# Side-chain swaps in a minibinder against a Nocardia resolvase-like protein

The target is a resolvase-like protein from Nocardia.

Target sequence: MNKQISKPAGAHWFTRTPADIGFAHRRKRRRTVVKTAIGYVRTDLAGPSRPRYETLIRTTAVDLGYELLGTLVLAATPLTRLQFLATELAADVVLCPTFEHLEGQVPTGLLTVTDVIVLDPFTTYSRRNPQLLV

Starting binder: SEEEVERIIRRARKRFPFLSRKNLRFLRVVLRHILNSLDEAGNADFEIIFPLRGRFYGKGLILRVRVRRQ

Predicted structure:
């Protein structure tokens, strides 16, 4: 029973939109059937690099033509959680800053459900090919 | 904790109406998974960053979710 009076979810948001929050959708830009991405950043590893990692995730998704659904930022957690999230979201790729974020190597289980891209150094791993790559 | 997940979703949608349905689905899936798998202490602390457009690509809307027992 973890839903006793937790204070109204404790959700806090930091709205820092530079110019406009009118990014409603891309109705006037390009409308193509695009693959989706999710980002993953560990708070315990990112440190002062966190803004750079967030930027890399977003810019890489844009550069490769993925629709970035969002980036999950949390402390270390079992990588099976990331696998479950990619599965439920039907994500086509998971973008992650470094191999350390994935505990040194891309988990085979994660590759059964999604592509993975490690951003630094930039390395891509294809789904349904659980060949172990560095 | 489904009720808590949906409350958070409604608040996010009301406060930030520009969030797409896909953004909200991402939020819902993450909340449902993490809040339903909290440890016995009932704690979670995580953030979700939704991308913003334009030349401010390094910035995003940050939603921090912190659940703790008190």
């Amino acid at each position: 029973m973890n839903k006793q009076i937790s204070k109204p979810a404790g959700a806090h948001w930091f709205t820092r939109t530079p110019a406009d929050i009118g990014f409603a959708h891309r109705r006037k830009r390009r409308r193509t059937v695009v693959k989706t991405a999710i980002g993953y950043v560990r708070t315990d590893l990112a440190g002062p690099s966190r803004p750079r990692y967030e930027t890399l995730i977003r810019t890489t998704a844009v550069d490769l033509g993925y629709e970035l659904l969002g980036t999950l930022v949390l402390a270390a957690t079992p990588l099976t959680r990331l696998q479950f999230l990619a599965t439920e979201l039907a994500a086509d790729v998971v973008l992650c800053p470094t191999f350390e974020h994935l505990e040194g190597q891309v988990p085979t289980g994660l590759l059964t459900v999604t592509d993975v891209i490690v951003l630094d150094p930039f390395t891509t791993y294809s789904r349904r090919n659980p060949q172990l790559l560095v | 904790s489904e009720e808590e997940v949906e409350r958070i979703i409604r608040r996010a949608r009301k406060r930030f109406p520009f969030l797409s349905r896909k953004n909200l689905r991402f939020l819902r899936v993450v909340l449902r998974h993490i809040l339903n798998s909290l440890d016995e202490a009932g704690n979670a602390d995580f953030e979700i960053i939704f991308p913003l457009r334009g030349r401010f690509y390094g910035k995003g809307l940050i939603l921090r979710v912190r659940v703790r027992r008190q």

All structures and binding outcomes described here come from computation, and none has been measured.

## I48T

The first variant carries I48T, and the predicted effect is neutral, so the starting binder remains the working design. In the binder's first strand, Ile48 only grazes target Thr71 and Leu72, and threonine does the same. The binder repositions, bringing its Phe26 against target Leu72 and its Phe50 against target Gly70. So marginal a contact apparently tolerates a polar side chain.

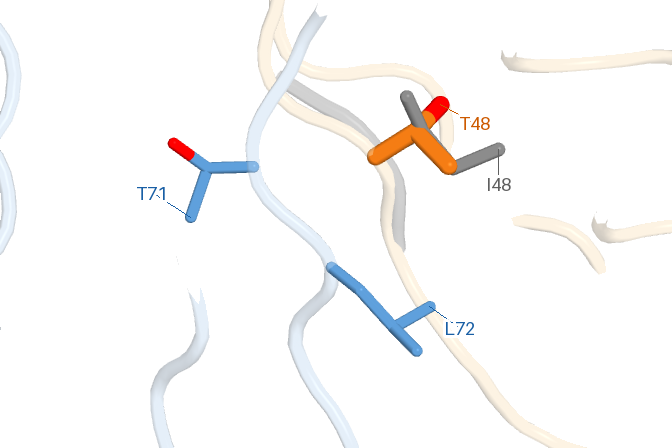
I48T beside target Thr71 and Leu72, with the old side chain gray, the new one orange and target residues blue. The close-ups each come from a single predicted structure, whose polar contacts are dashed; a bond that most other predictions lack is treated as absent in the text.

## R11K and P51L

Pairing R11K with P51L makes no appreciable predicted difference. In the binder's first helix, Arg11 brushes target Trp13, while lysine finds no lasting partner. In the first strand, Pro51 rests on target Leu68, whereas leucine lies against target Arg58. Binder Phe46 also gains target Leu72, and binder Ile34 loses target Arg81. These exchanges may cancel out, and neither swap is kept.

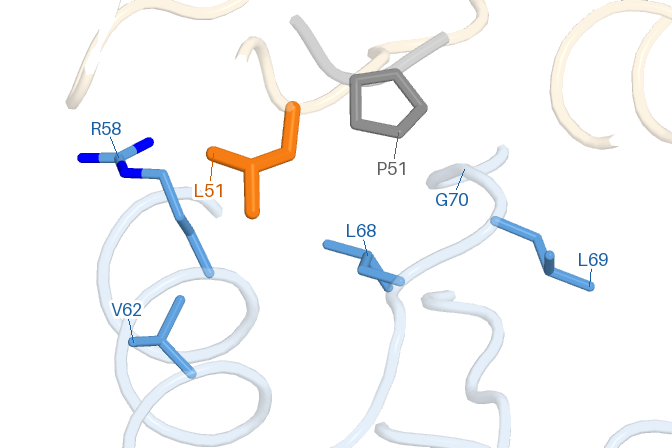
P51L with target Arg58, Val62, Leu68, Leu69 and Gly70.

## F56H

The predicted effect of F56H is neutral. Neither ring at this binder loop position holds a consistent contact with the target, which may explain why the added polarity goes unnoticed. The working design keeps Phe56.

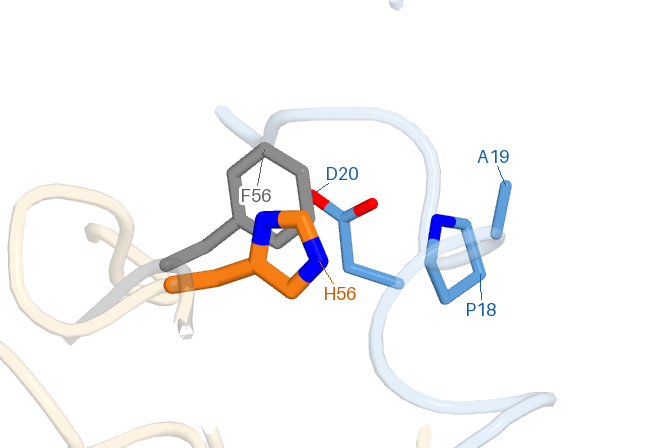
F56H with target Pro18, Ala19 and Asp20.

## I49V and G60A

Together, I49V and G60A have a positive predicted effect, and this variant becomes the working design. In the binder's first strand, Ile49 touches target Glu54, Thr71 and Val73 and forms a backbone hydrogen bond with Thr71. The shorter valine keeps that bond and the Glu54 contact but gives up the other packing as the binder resettles. Position 60, in the second strand, has no persistent partner before or after.

Valine may let the paired strands sit more comfortably, or alanine may steady a strand that glycine leaves flexible. Neither swap can be credited alone.

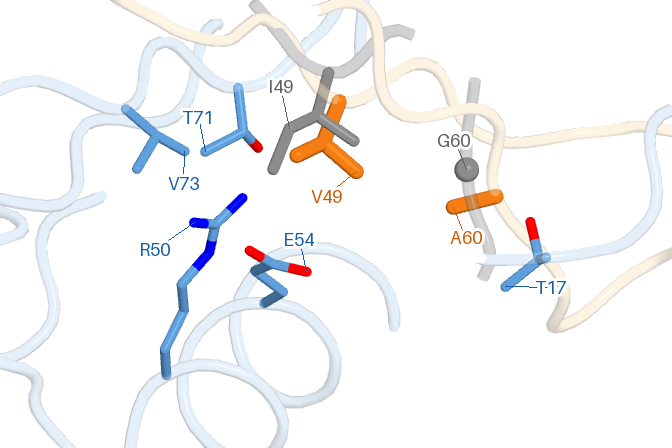
I49V and G60A with target Thr17, Arg50, Glu54, Thr71 and Val73.

## F50I

With F50I, the predicted effect is negligible. Both side chains, in the binder's first strand, merely skim target Leu69 and Gly70. The binder moves, and its Ser37 and Phe46 gain contacts with target Arg81 and Leu74, respectively, while its Asn23, Val29 and Val30 lose contacts. The rearrangement brings no net benefit, so Phe50 stays.

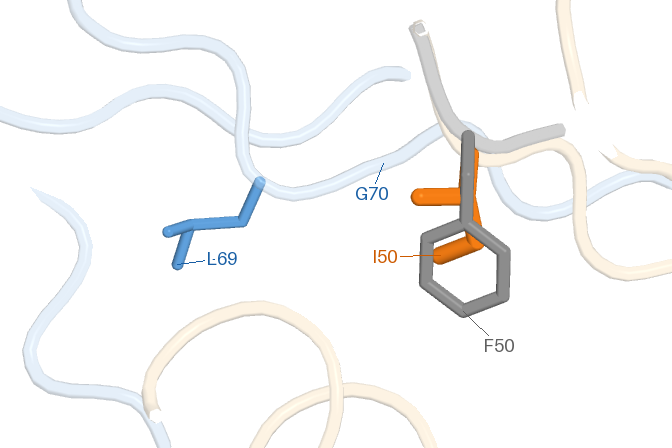
F50I near target Leu69 and Gly70, with the old binder superposed on the new pose.

## R53H

R53H is predicted to be neutral and is not adopted. Although the binder shifts, neither arginine nor histidine engages the target reliably from this loop, so the loss of positive charge breaks no established pairing.

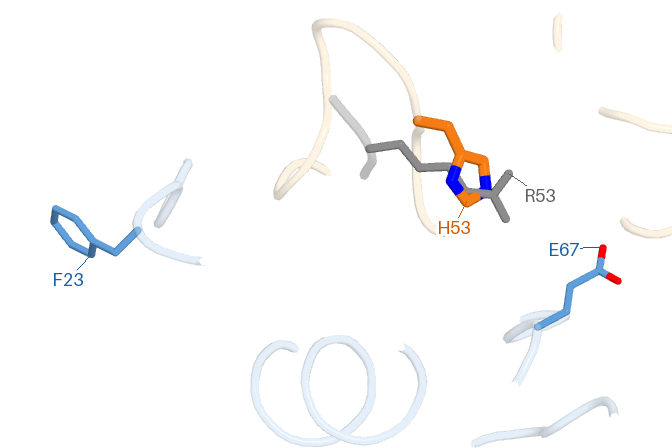
R53H with target Phe23 and Glu67.

## V49T

For V49T the predicted effect is negative, and the working design retains valine. Threonine preserves this strand position's backbone bond to target Thr71 and its contact with target Glu54, and even adds a hydrogen bond to Glu54. In the altered pose, binder Lys22 also lies against target Glu67 and binder Phe46 against target Leu74.

Threonine resembles valine in shape but has a hydroxyl in place of a methyl. One inference is that the new bond does not repay the cost of taking that hydroxyl out of water, at a site where nonpolar isoleucine and valine both serve.

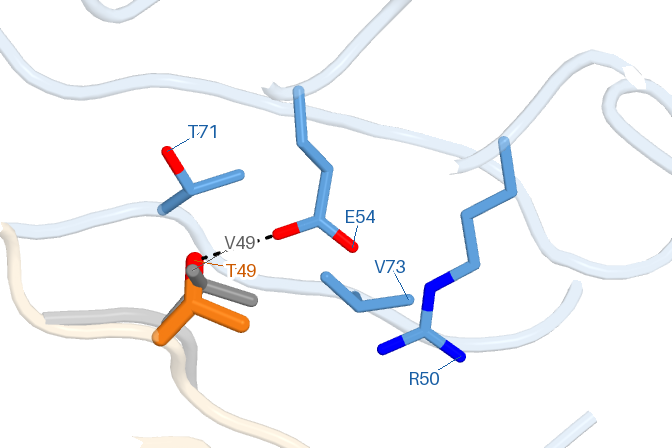
V49T among target Arg50, Glu54, Thr71 and Val73, with the old binder superposed on the new pose.

## F56M and R69S

The combination of F56M and R69S comes out neutral in the prediction and is set aside. In the working design, the binder's loop residue Phe56 now lies along target Asp20, Ile21 and Gly22, a contact that methionine does not maintain. Position 69, near the binder's end, stays free either way.

Elsewhere, binder Leu27 and Phe50 meet target Trp13, binder Ala60 bonds backbone to backbone with target Arg16, and binder Val49 leaves target Glu54. The target's N-terminal stretch seems to offer alternative arrangements of similar worth.

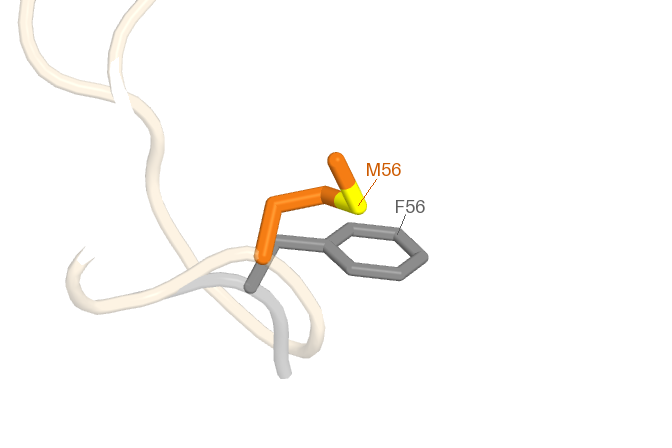
F56M, with the old binder superposed on the new pose and no target residue near enough to draw.

## R64W

R64W has a negative predicted effect, so Arg64 remains. From the binder's second strand, arginine lightly touches target Phe14, and tryptophan makes only a glancing contact with target His12. The binder is displaced, and its Phe26 loses target Leu69. The bulky ring finds no pocket and may disturb packing elsewhere, though the local contacts explain little.

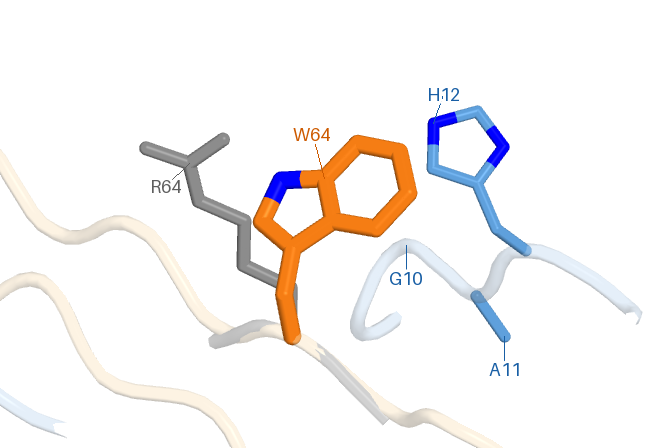
R64W near target Gly10, Ala11 and His12, with the old binder superposed on the new pose.

## I8L and F56Y

No real change is predicted for I8L with F56Y, and both are dropped. Position 8, in the binder's first helix, has no regular partner with either side chain. Tyrosine in the loop gives up Phe56's contacts with target Asp20, Ile21 and Gly22. Meanwhile binder Ile62 pairs with target Phe14, binder Lys22 settles against target Glu67, and binder Val49 parts from target Glu54. With histidine, methionine and tyrosine all tolerated, phenylalanine at 56 looks dispensable.

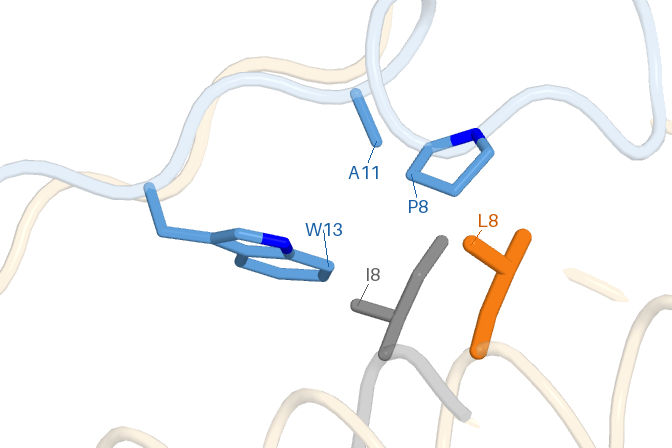
I8L with target Pro8, Ala11 and Trp13.

## A12L

The predicted effect of A12L is neutral, leaving the working design unchanged. Ala12, in the binder's first helix, just reaches target Trp13, but in the shifted complex leucine holds no contact. The extra hydrophobic surface apparently finds nothing on the target to cover.

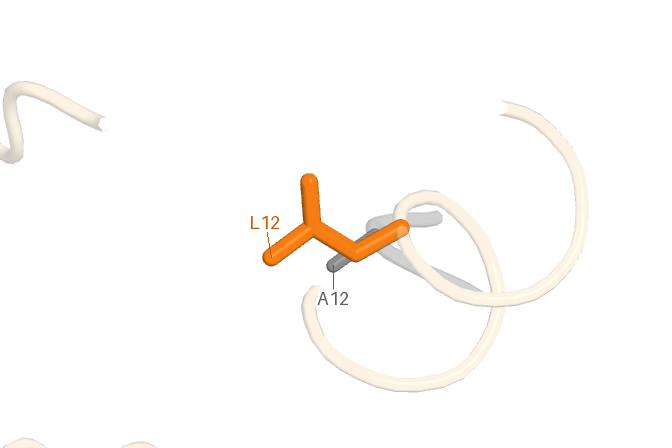
A12L, with the old binder superposed on the new pose and no target residue within drawing range.

## F26Q and K59R

When F26Q is combined with K59R, the predicted effect is strongly negative, and the variant is discarded. Phe26, in the binder's second helix, nestles among target Ile38, Leu69, Gly70 and Leu89, while the binder's loop residue Lys59 only brushes target Asp20. The variant cannot be placed on the target with confidence, so its contacts are unknown.

Putting a polar amide in place of an aromatic ring on a hydrophobic patch is the likelier cause, since K59R conserves charge at a marginal site. The swaps are not tested separately, however.

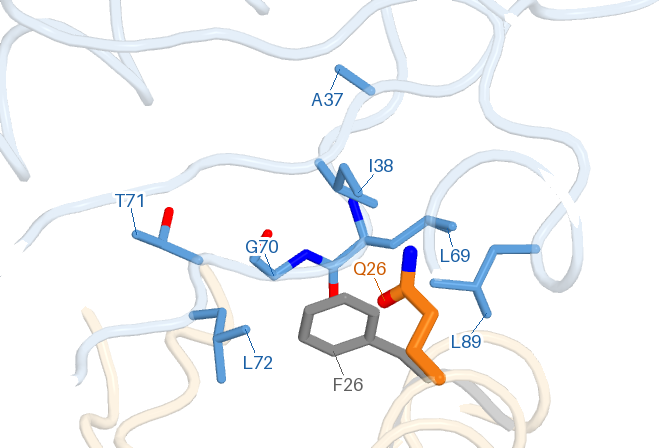
F26Q among target Ile38, Leu69, Gly70, Thr71, Leu72 and Leu89, with the variant superposed on the earlier design's pose.

## H33E and E47D

H33E and E47D jointly give a positive predicted effect, and both enter the working design. In the binder's second helix, His33 lies against target Arg81, Phe84 and Leu85 and hydrogen-bonds to Arg81. Glutamate keeps that packing and forms a salt bridge with the arginine.

In the first strand, Asp47 retains Glu47's salt bridge to target Arg50 and its backbone bond to target Val73, and now also sits against Arg50 as the binder adjusts. Each target arginine thus meets a carboxylate, a plausible source of the gain, although the share of each swap is unknown.

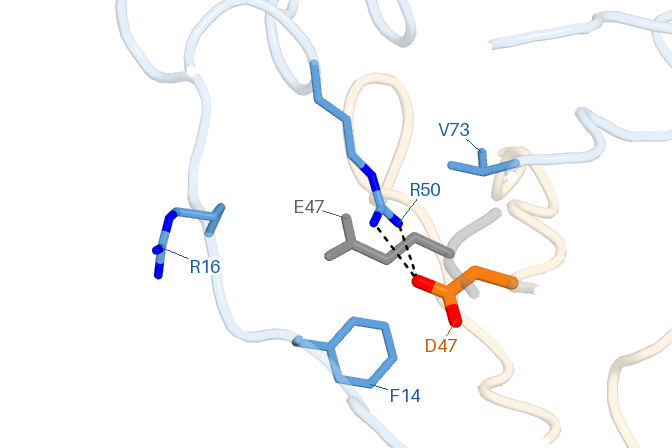
E47D with target Phe14, Arg16, Arg50 and Val73.

## F46A and L63T

A large negative effect is predicted for F46A with L63T, and neither is retained. Phe46, in the binder's first strand, rests against target Leu72, whereas alanine hardly reaches target Leu72, Val73 and Leu74. In the second strand, Leu63 has no stable partner and threonine grazes target Trp13. As the binder moves, its Ile34 loses target Arg81 and its Tyr57 loses target Val62.

Removing the ring probably leaves hydrophobic target surface uncovered, but a polar residue at 63 could also unsettle the binder's own fold.

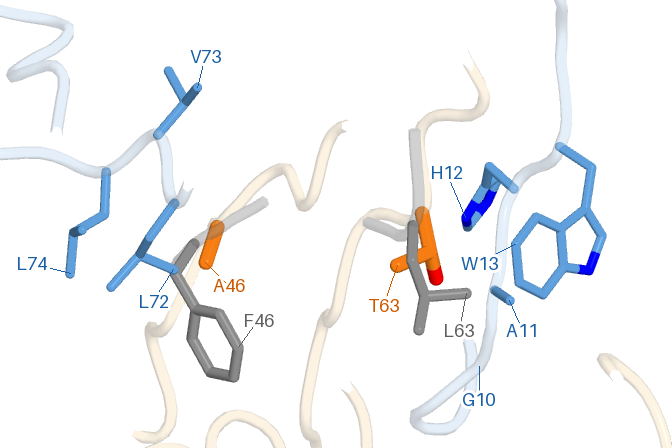
F46A and L63T with target Ala11, His12, Trp13, Leu72, Val73 and Leu74.

## N23Q

For N23Q the predicted effect is positive, and the variant takes over as the working design. Asn23, in the binder's second helix, hydrogen-bonds to the backbone of target Leu69, which the longer glutamine only skims. The binder shifts, and its Tyr57 loses target Val62. These contacts do not explain the gain. Glutamine generally suits a helix better than asparagine, so the benefit may arise within the binder.

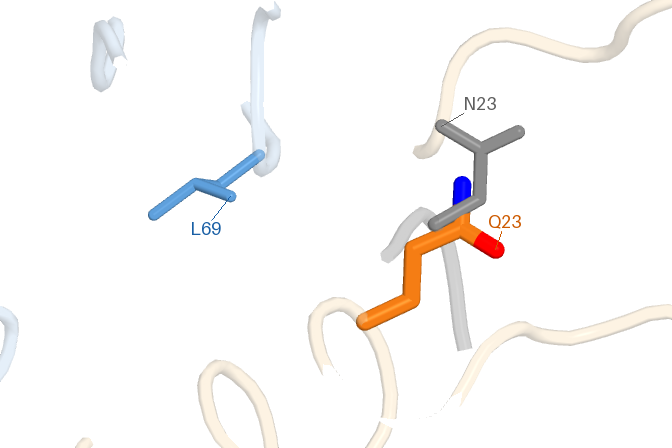
N23Q beside target Leu69.

## A44V and R53G

A44V plus R53G yields a neutral prediction, and the working design stands. Position 44, in the binder's first strand, stays clear of the target with either residue. The binder's loop residue Arg53 now forms a salt bridge with target Glu67, which glycine abolishes as the complex readjusts. Given that histidine is also tolerated at 53, this bridge probably contributes little.

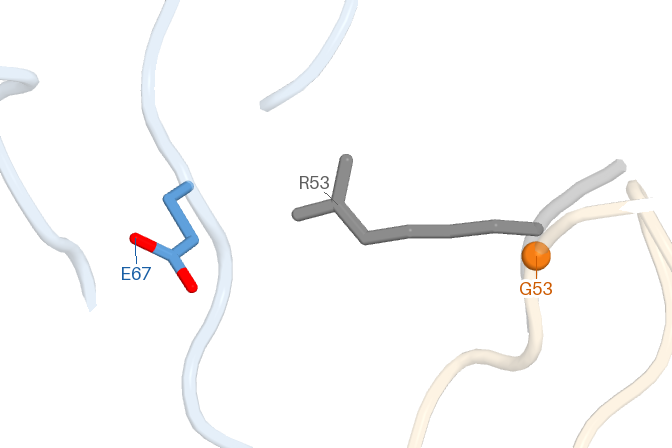
R53G beside target Glu67.

## R55P

The predicted effect of R55P is neutral, and it is not carried forward. The binder moves, but neither residue at this loop position makes lasting contact with the target. The loop seems to accept both proline's rigidity and the loss of charge.

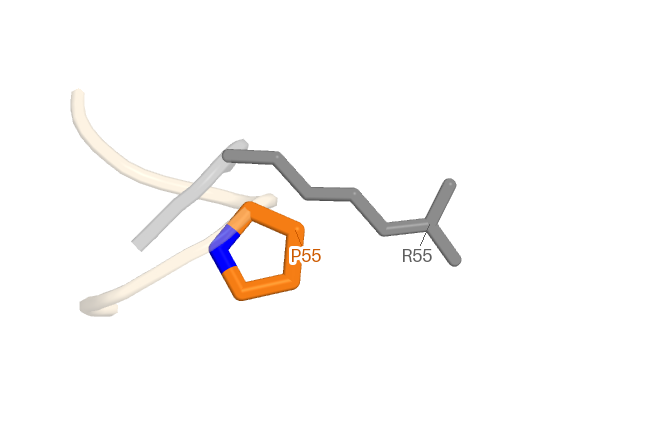
R55P, with the old binder superposed on the new pose and no target residue close enough to show.

## What the predictions favor for this target

The best design carries N23Q, H33E, E47D, I49V and G60A. Its predicted improvement over the start is large, and its interface is modelled with confidence.

Final binder: SEEEVERIIRRARKRFPFLSRKQLRFLRVVLREILNSLDEAGNADFDIVFPLRGRFYGKALILRVRVRRQ

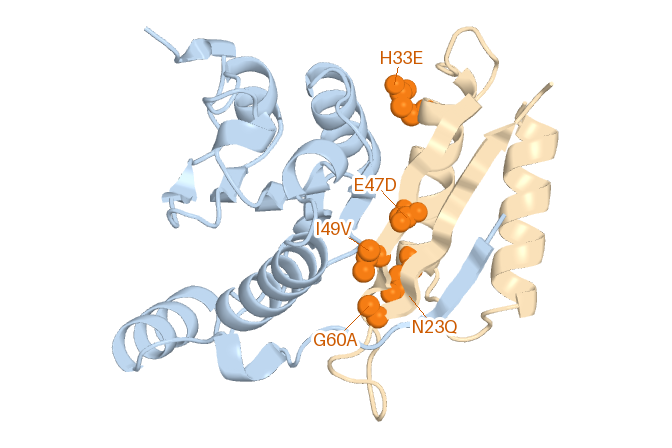
The final complex, with the target pale blue, the binder pale orange and the side chains that differ from the start as orange spheres.

The predictions favor a binder that covers the target's hydrophobic face with a helix and pairs a strand alongside it. Binder Phe26 fills the patch formed by target Ile38, Leu69, Gly70, Thr71 and Leu89. Binder Val29 and Val30 cover target Leu89 and Leu85, respectively, and binder Phe46 covers target Leu72. Large nonpolar side chains appear important at 26 and 46, though the evidence for each comes from a double swap.

Along the strand, binder positions 47 and 49 form backbone bonds with target Val73 and Thr71, and a compact nonpolar residue suits 49. Around this core, the favored design matches charges: binder Glu33 with target Arg81, binder Asp47 with target Arg50, and binder Lys22 with target Glu67. At binder position 23, glutamine is preferred to asparagine.

In the final model, binder Ala60, Ile62 and Arg64 also pair with the backbone of target Ser6, Gln4 and Asn2. Partners in that N-terminal stretch change between designs, so this arrangement is less certain. Binder loop positions 53, 55 and 56 tolerate every substitution tried.

The predictions argue against stripping the aromatic rings at binder positions 26 and 46, placing threonine at 49, or adding tryptophan at 64. They also caution against judging a swap by its hydrogen bonds alone, since Thr49 adds one and fares worse, while Gln23 gives one up and fares better.